Designing a minibinder against a Prochlorococcus TIR domain

The target is a TIR domain from the marine cyanobacterium Prochlorococcus, and the sequence used here may be only one domain of a larger protein. The binding site combines a stretch of strands with neighboring loops.

Target sequence: MNEEHWLINSSRSRVKRFMRNRQNKDKFFEYMFIDSGKIVGILGQQPPVITTREELKIDEAREEWKKFISQGWRKTKVVW

The starting binder, a helical protein of 91 residues: MRASPSQARFALDAREASALYREARRFFRRYLRRKKDPREFRELRRELATIVAALSGVDSSEILEYLEYLNEDELVEWFRAYIRFLRRLRA

Here is the predicted structure of the unmutated complex.
Amino acid sequence: MNEEHWLINSSRSRVKRFMRNRQNKDKFFEYMFIDSGKIVGILGQQPPVITTREELKIDEAREEWKKFISQGWRKTKVVW
Amino acid sequence: MRASPSQARFALDAREASALYREARRFFRRYLRRKKDPREFRELRRELATIVAALSGVDSSEILEYLEYLNEDELVEWFRAYIRFLRRLRA
């Protein structure tokens, strides 16, 4: 199972999924996908709808994670 | 400003959910049987985006934009989450 790390915003309307791009064969850098999605219906009853993907080097993705935390996003578990 | 509920709030009755579940299974089975043609893969992405748009109220063009990043295996795995959801609604 690929490790997935999820953030949810304070209004519980959006999620972000951070996961490693294990298919990237770059010898020097590791990369992460950051997927942005919309929460529909009651949390935990249906999958969030992912609409956007970015790819960043892992250090850049860690800085994005810290930025979202400072903006009020919080880590959440997958319940869908 | 008062937070609105998600404007794409999912509001299907049991008959609509069952119909979408059958349609989703039919597309999934058809895809697995075909020897994959890139043109059919592009059409499959559009069809799946339409189904998920109907389930979620999110515009299908936004969903399709994300699906353009996915290879075949990723697309199948992405859609399986929705099939699991639809099975729970049908039960």

The target's strands present charged and polar residues such as R17, D35, K38, T51 and R53, along with the hydrophobic V49 and I50. Its loops supply V40 and the run Q45, Q46, P47, P48. The binder initially meets this surface mainly through helices 3, 4 and 5. All structures and binding outcomes described here are computed, and none has been measured. Each variant is made from, and compared with, the best design so far, called the baseline.

1. What does R34->A/W78->Y/F85->Y do to the starting design? It is predicted to boost binding greatly. In helix 5, binder W78 has no lasting contact with the target, whereas Y78 hydrogen-bonds to the backbone of target P48 and I50. Y85 lies against target Q45, Q46 and P47 as the phenylalanine does, and adds a hydrogen bond to Q46. Loop position 34 stays clear of the interface. Elsewhere, binder Y66 gains a hydrogen bond to target D35 and contact with T52, while the salt bridge from binder E62 to target K38, the hydrogen bond from binder Y82 to target P48 and the packing of binder I63 are lost. The tyrosines plausibly help by pairing a flat ring with a hydroxyl, though their shares cannot be separated. All three mutations enter the baseline.

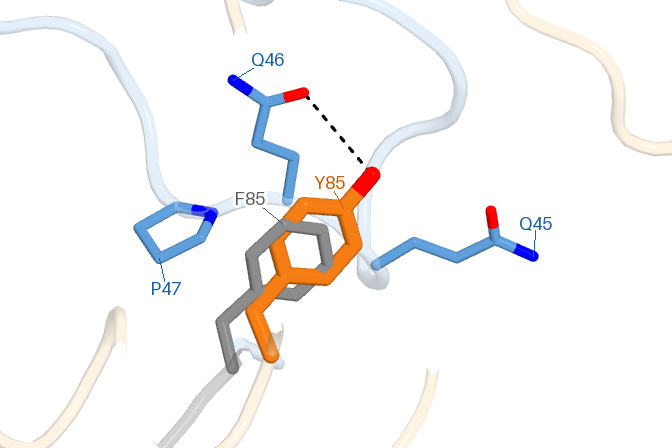
Binder F85->Y beside target Q45, Q46 and P47, with the old side chain in gray, the new one in orange and target residues in blue. The close-ups each come from a single predicted structure, whose polar contacts are dashed; the description keeps to bonds found in a majority of the models.

2. How does R9->E/N71->S/L75->A fare? Computed binding goes down sharply. Binder R9 in helix 1 and L75 in helix 5 make no regular target contact before or after, and loop residue N71 gives up only a glancing touch on target Q23. Binder Y69 also loses its contact with target R53. These changes hardly explain so large a drop, although shrinking L75 might loosen the binder's own packing. The baseline stays.

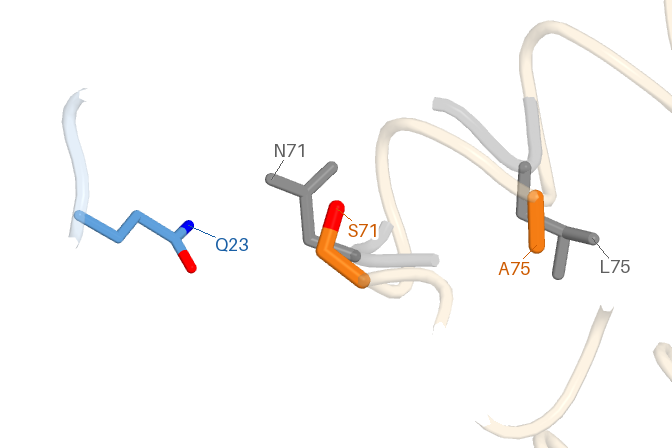
Binder N71->S and L75->A, with target Q23.

3. What follows from R9->E/E47->Q/I63->V? This variant is predicted to bind worse and is set aside. Binder positions 9 and 47, in helices 1 and 3, remain out of contact, and V63 in helix 4 grazes target V49 just as the isoleucine does. The contacts offer no explanation.

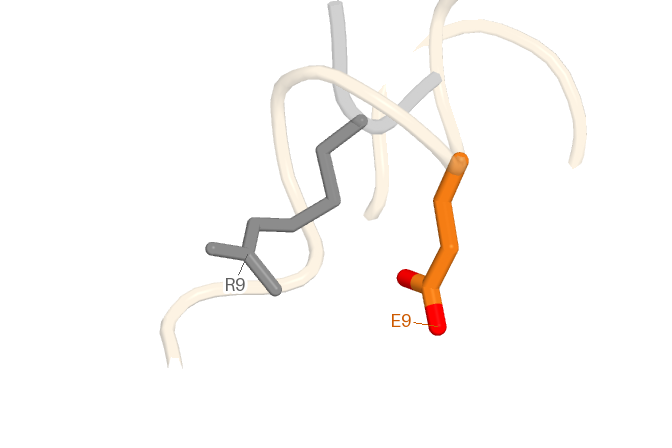
Binder R9->E, with no target residue near enough to draw.

4. And if the mutations are R9->E/E74->H? The modelled interaction gets much weaker, and no reliable bound arrangement emerges. In the baseline, binder E74 in helix 5 forms a salt bridge with target R53. Histidine carries no negative charge, so losing that pairing is a reasonable suspect, although R9->E comes with it. Neither mutation is kept.

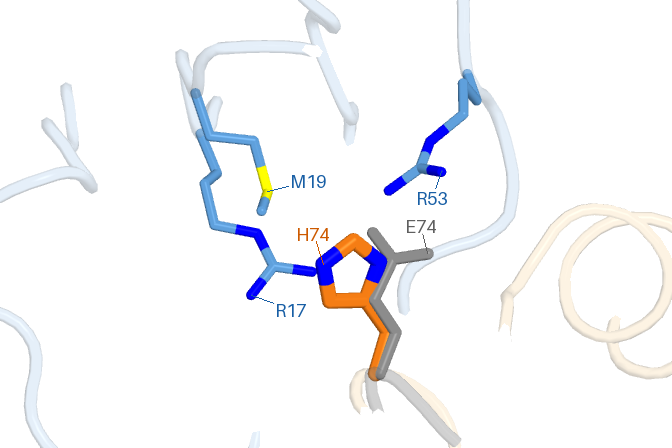
Binder E74->H, with target R17, M19 and R53.

5. What is the effect of E62->Y/Y69->W/E74->Q? It is expected to reduce affinity greatly, and the binder's placement becomes uncertain. In the baseline's helix 4, E62 rests against target T51 and Y69 against target R53; both receive bulkier side chains. Glutamine at binder position 74 keeps roughly the shape of glutamate but lacks the charge that pairs with R53. Crowding, lost charge or both could be responsible, and the baseline stands.

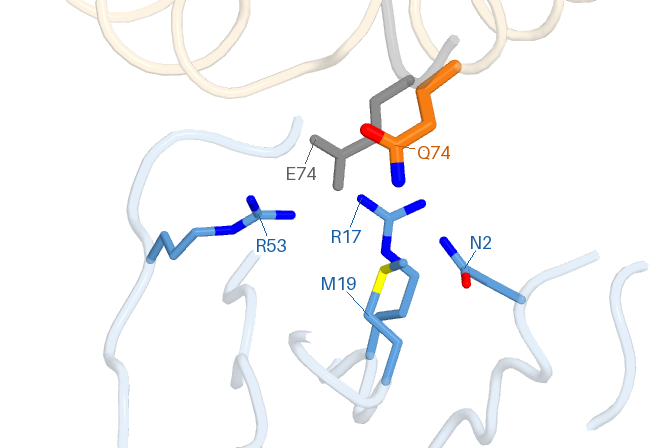
Binder E74->Q, with target N2, R17, M19 and R53.

6. Where does Y69->E/D73->P lead? Computed binding goes up. Binder E69 lies against target R53, as the tyrosine does, and brings a negative charge near that arginine, though no salt bridge appears between them. Position 73 has no stable target contact either way, but it sits at the start of helix 5, where proline often fits well. Better charge matching or a firmer helix start could account for the gain. Both mutations join the baseline.

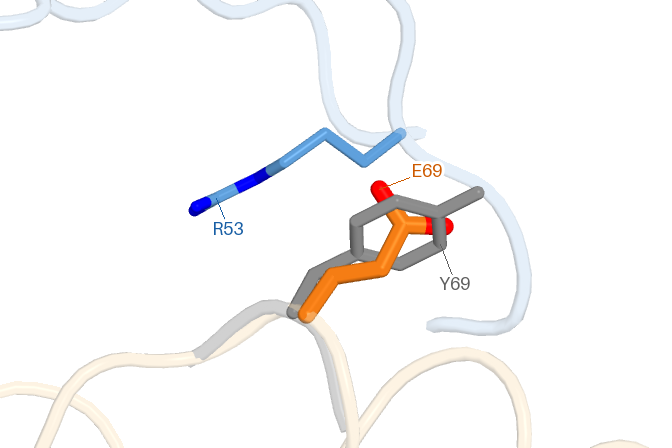
Binder Y69->E, with target R53.

7. What happens with L55->T/Y66->Q? The variant is predicted to bind far worse, and it sits differently on the target. In the baseline, binder Y66 in helix 4 hydrogen-bonds to target R17 and D35 while nestling among I50, T51, T52 and R53. Q66 instead lies by target V40, with backbone-mediated hydrogen bonds to K38 and G41. In helix 3, the backbone hydrogen bond from binder L55 to target Q46 gives way to a faint contact from T55. The shift suggests that Y66 helps fix the binder's position, though it is not changed alone. The variant is dropped.

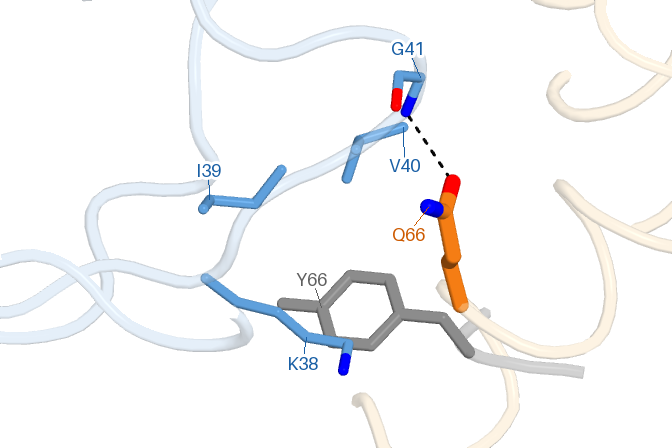
Binder Y66->Q, with target K38, I39, V40 and G41 and the old binder laid onto the new pose.

8. How does the design respond to V52->E/A81->F? The modelled interaction weakens drastically, leaving no trustworthy complex. Baseline V52 in helix 3 makes a hydrophobic contact with target V49, and A81 in helix 5 sits against target W80. Glutamate would put a charge against a nonpolar side chain, and phenylalanine may not fit where alanine does. Either could be the cause, and neither is carried forward.

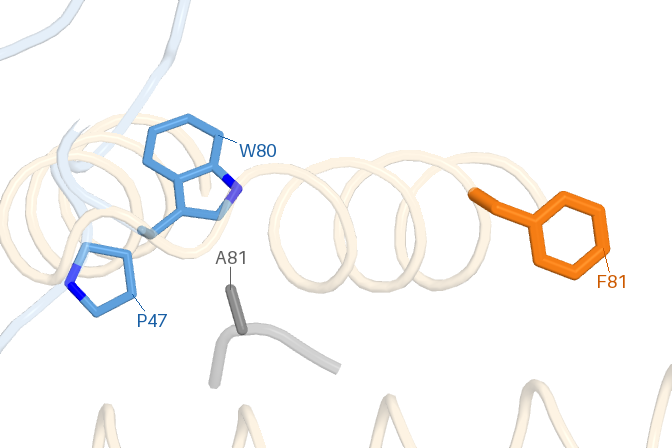
Binder A81->F laid onto the earlier design's pose, with target P47 and W80.

9. What comes of E62->Q/Y85->N? The pair is predicted to diminish binding severely, and the model cannot place the binder with confidence. Binder E62, next to target T51, loses its charge but keeps its size. The bigger change is at binder position 85, where asparagine is probably too short to cover target Q45, Q46 and P47 as the tyrosine ring does. The baseline is unchanged.

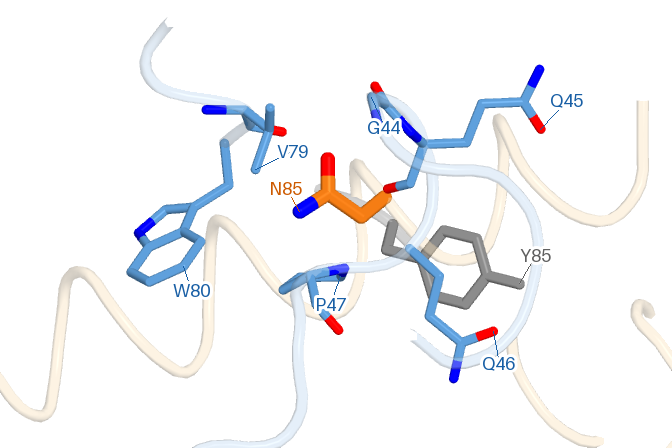
Binder Y85->N laid onto the earlier design's pose, with target residues including Q45, Q46, P47 and W80.

10. What about Y82->R/R88->A? Computed binding falls steeply, with no dependable binding position. Binder Y82 in helix 5 leans on target P47 and hydrogen-bonds to its backbone, while R88, farther along the helix, only skims target G44 and Q45. Aromatic rings pair well with proline, so a flexible, charged arginine at 82 seems the likelier problem. The variant is discarded.

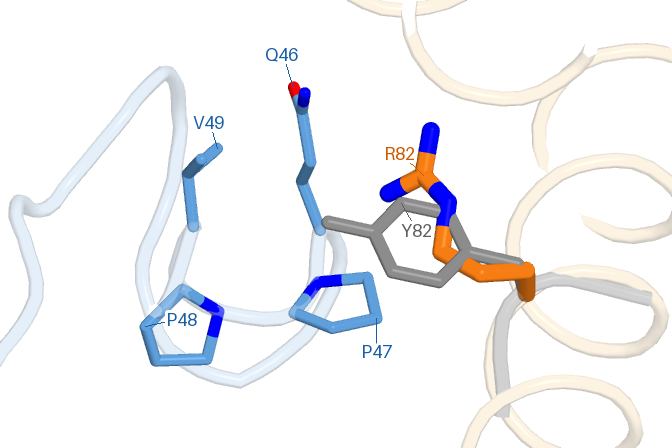
Binder Y82->R laid onto the earlier design's pose, with target Q46, P47, P48 and V49.

11. How does Y82->W/R88->S compare? It is expected to enhance affinity. Binder W82 gives up the tyrosine's hydrogen bond but spreads across target Q46, P47 and V49, and S88 no longer reaches the target. Binder L55 loses its backbone hydrogen bond to target Q46, and binder Y66 its contact with target T52. The broader ring plausibly outweighs these losses, which fits the reading that position 82 wants an aromatic surface. Both mutations pass into the baseline.

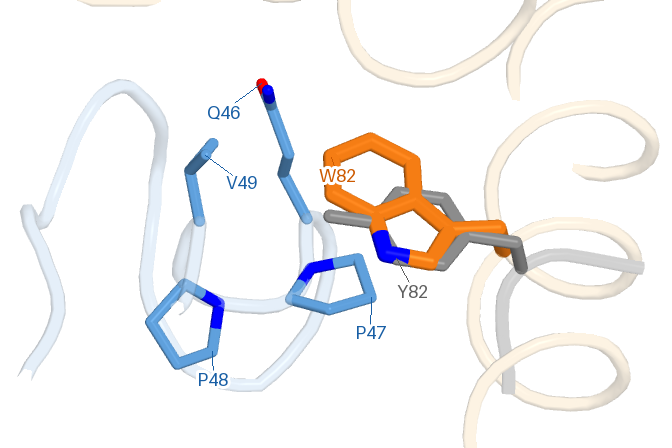
Binder Y82->W, with target Q46, P47, P48 and V49.

12. What does R9->E/A24->G bring? Computed binding stays about level, so the baseline is retained. Neither binder position, in helices 1 and 2, engages the target before or after. R9->E therefore looks tolerable here, hinting that its companion mutations matter more in variants 2, 3 and 4.

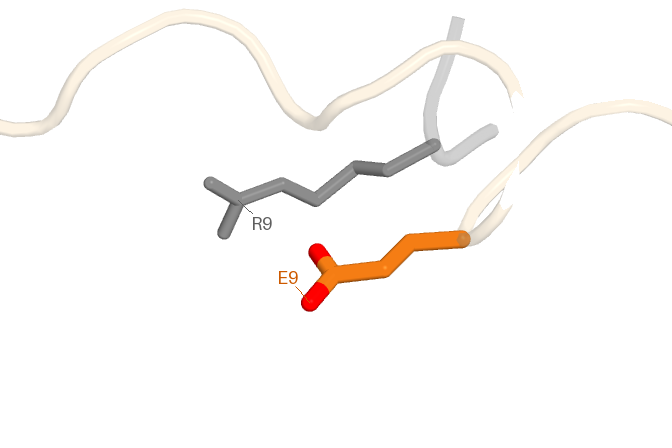
Binder R9->E, with no target residue close enough to show.

13. How does R9->E/E74->H behave on the present baseline? It is predicted to diminish binding greatly, and again no convincing complex forms. The salt bridge from binder E74 to target R53 is the only baseline contact directly involved. Since R9->E appears harmless in variant 12, the evidence points to position 74. The pair is rejected.

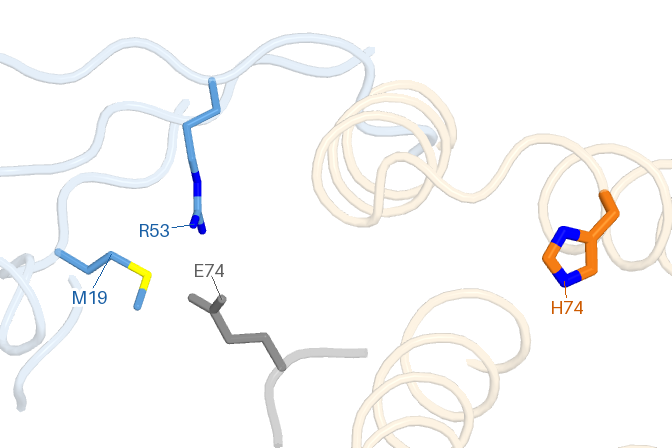
Binder E74->H laid onto the earlier design's pose, with target M19 and R53.

14. What results from E69->W/E77->K? The modelled interaction gets far weaker, and the binding position is unresolved. Binder E69 lies against target R53 and shares a backbone-mediated hydrogen bond with it. Binder E77 in helix 5 sits near target E4, a like charge, so lysine might be expected to relieve repulsion. Any such benefit may be swamped by the bulk of W69 or by lost negative charge near R53. The baseline keeps both glutamates.

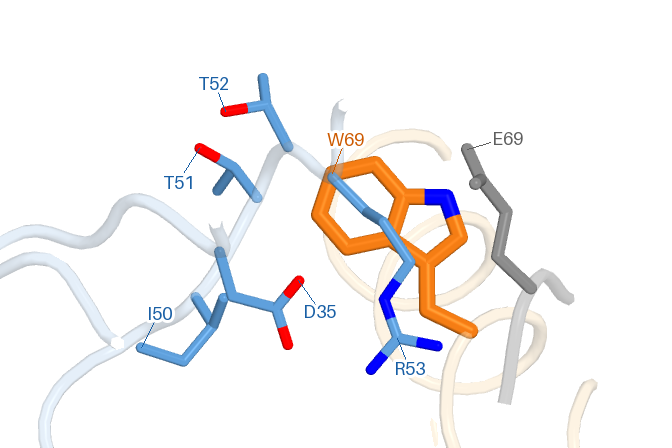
Binder E69->W laid onto the earlier design's pose, with target D35, I50, T51, T52 and R53.

15. Where does R84->L/Y85->S leave the design? It is predicted to bind much worse and is not adopted. In helix 5, L84 loses the arginine's slight contact with target W80. Binder S85 still touches target Q46, but the hydrogen bond and the contacts with Q45 and P47 are gone. As in variant 9, a small polar side chain seems unable to stand in for the ring.

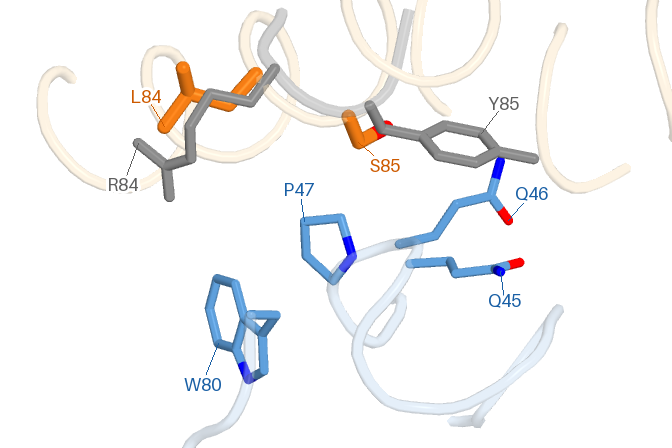
Binder Y85->S and R84->L, with target Q45, Q46, P47 and W80.

16. What is the result of R30->E/N71->S/E74->H? Computed binding goes down a long way. Binder H74 settles against target M19, and the salt bridge to R53 disappears. S71 loses the light touch on target Q23, while position 30 in helix 2 stays off the interface. Binder Y66 regains contact with target T52, which apparently does not compensate. The baseline holds.

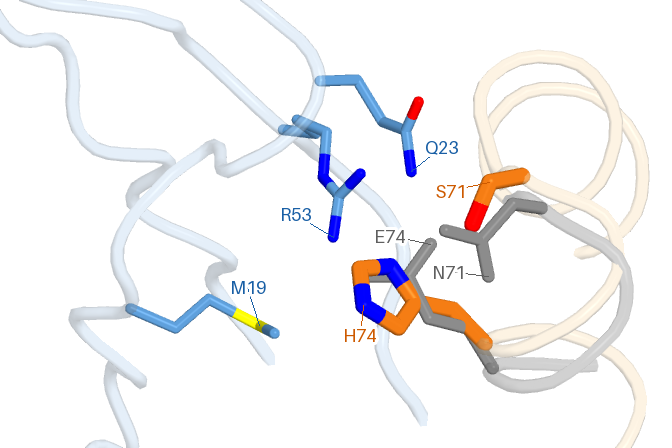
Binder E74->H and N71->S, with target M19, Q23 and R53.

17. How do things change with Y66->F/L70->F? This is expected to reduce affinity substantially, and the complex can no longer be modelled reliably. Phenylalanine keeps the ring of binder Y66 but lacks the hydroxyl that can hydrogen-bond to target R17 and D35. Loop residue L70, which just brushes target R53, becomes bulkier. The missing hydroxyl is a likely cause, but crowding at 70 cannot be excluded. Neither mutation is retained.

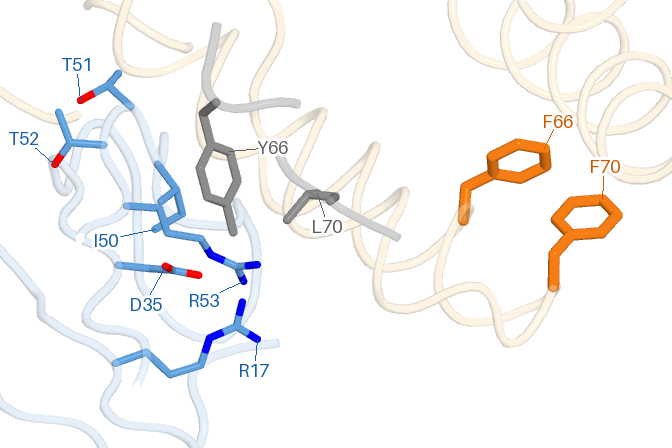
Binder Y66->F and L70->F laid onto the earlier design's pose, with target R17, D35, I50, T51, T52 and R53.

18. What does F28->L/E65->G/E74->H produce? The modelled interaction gets weaker. Binder positions 28 and 65, in helices 2 and 4, have no consistent target contact either way. H74 again trades the salt bridge with target R53 for contact with M19, and binder E69 stops packing against R53. Binder L55 recovers its backbone hydrogen bond to target Q46, which might soften the loss. The baseline remains.

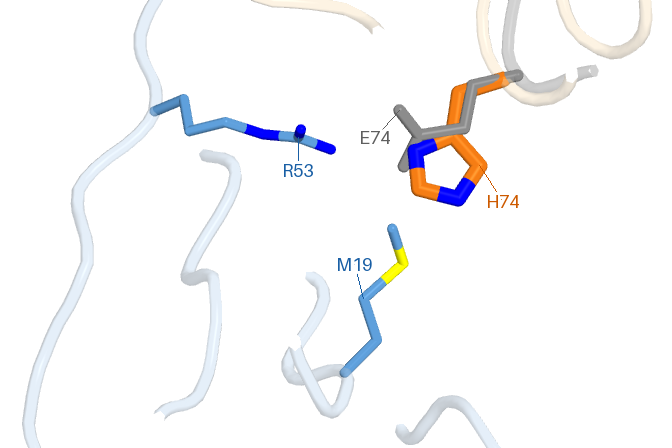
Binder E74->H, with target M19 and R53.

19. How does F10->H/E62->R turn out? Predicted binding is essentially unchanged. In helix 1, H10 loses the phenylalanine's contact with target V40. Binder R62 lies along target T51 and hydrogen-bonds to it, whereas the glutamate only grazes T51 and K38. The loss and gain may cancel, or both may be minor. The baseline is kept.

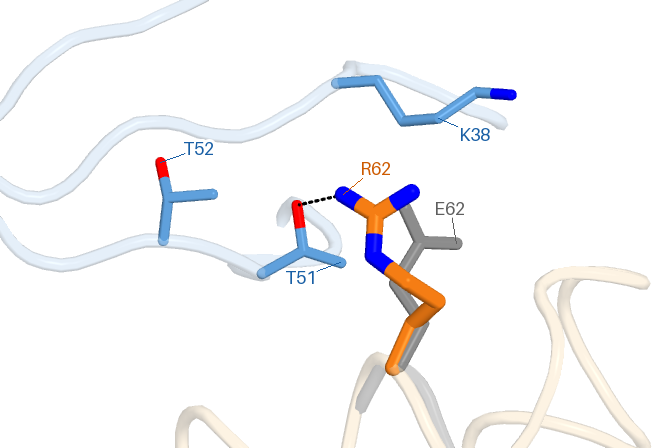
Binder E62->R, with target K38, T51 and T52.

The best design overall is variant 11, which carries R34->A/Y69->E/D73->P/W78->Y/Y82->W/F85->Y/R88->S. It is predicted to bind far better than the starting design, with a confidently modelled interface.

Final sequence: MRASPSQARFALDAREASALYREARRFFRRYLRAKKDPREFRELRRELATIVAALSGVDSSEILEYLEELNEPELVEYFRAWIRYLRSLRA

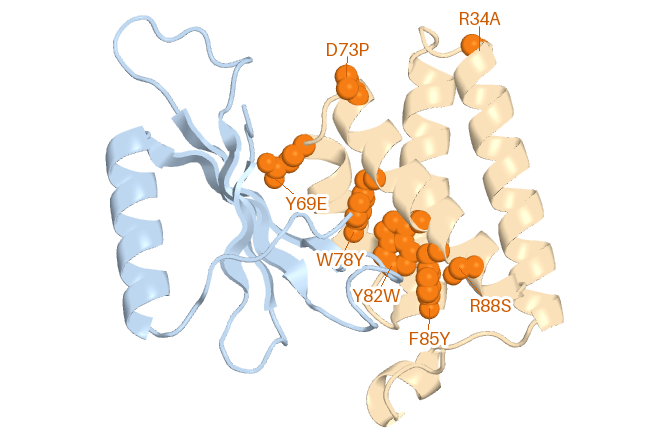
The whole final complex, with the target in pale blue, the binder in pale orange and side chains that differ from the start as orange spheres.

What does this target want from a binder? The predictions favor aromatic side chains along helix 5, facing the target from Q45 to I50: tyrosine at binder position 78 to hydrogen-bond with the backbone, tryptophan at 82 to cover P47 and V49, and tyrosine at 85 to lie on the loop and bond to Q46. They also favor tyrosine at 66, bonding to target R17 and D35, and glutamates at 74 and 69 beside target R53, with E74 forming the salt bridge. Binder V52, V58 and I63 supply hydrophobic contact with target V49, and the small A81 fits against target P47 and W80.

Because the mutations come in groups, the cautions are inferences. The predictions argue most consistently against removing the charge at binder position 74, replacing Y66, putting a small polar residue at 85 or placing tryptophan at 69. With less evidence, they also disfavor arginine at 82, a charge at 52 and a large ring at 81.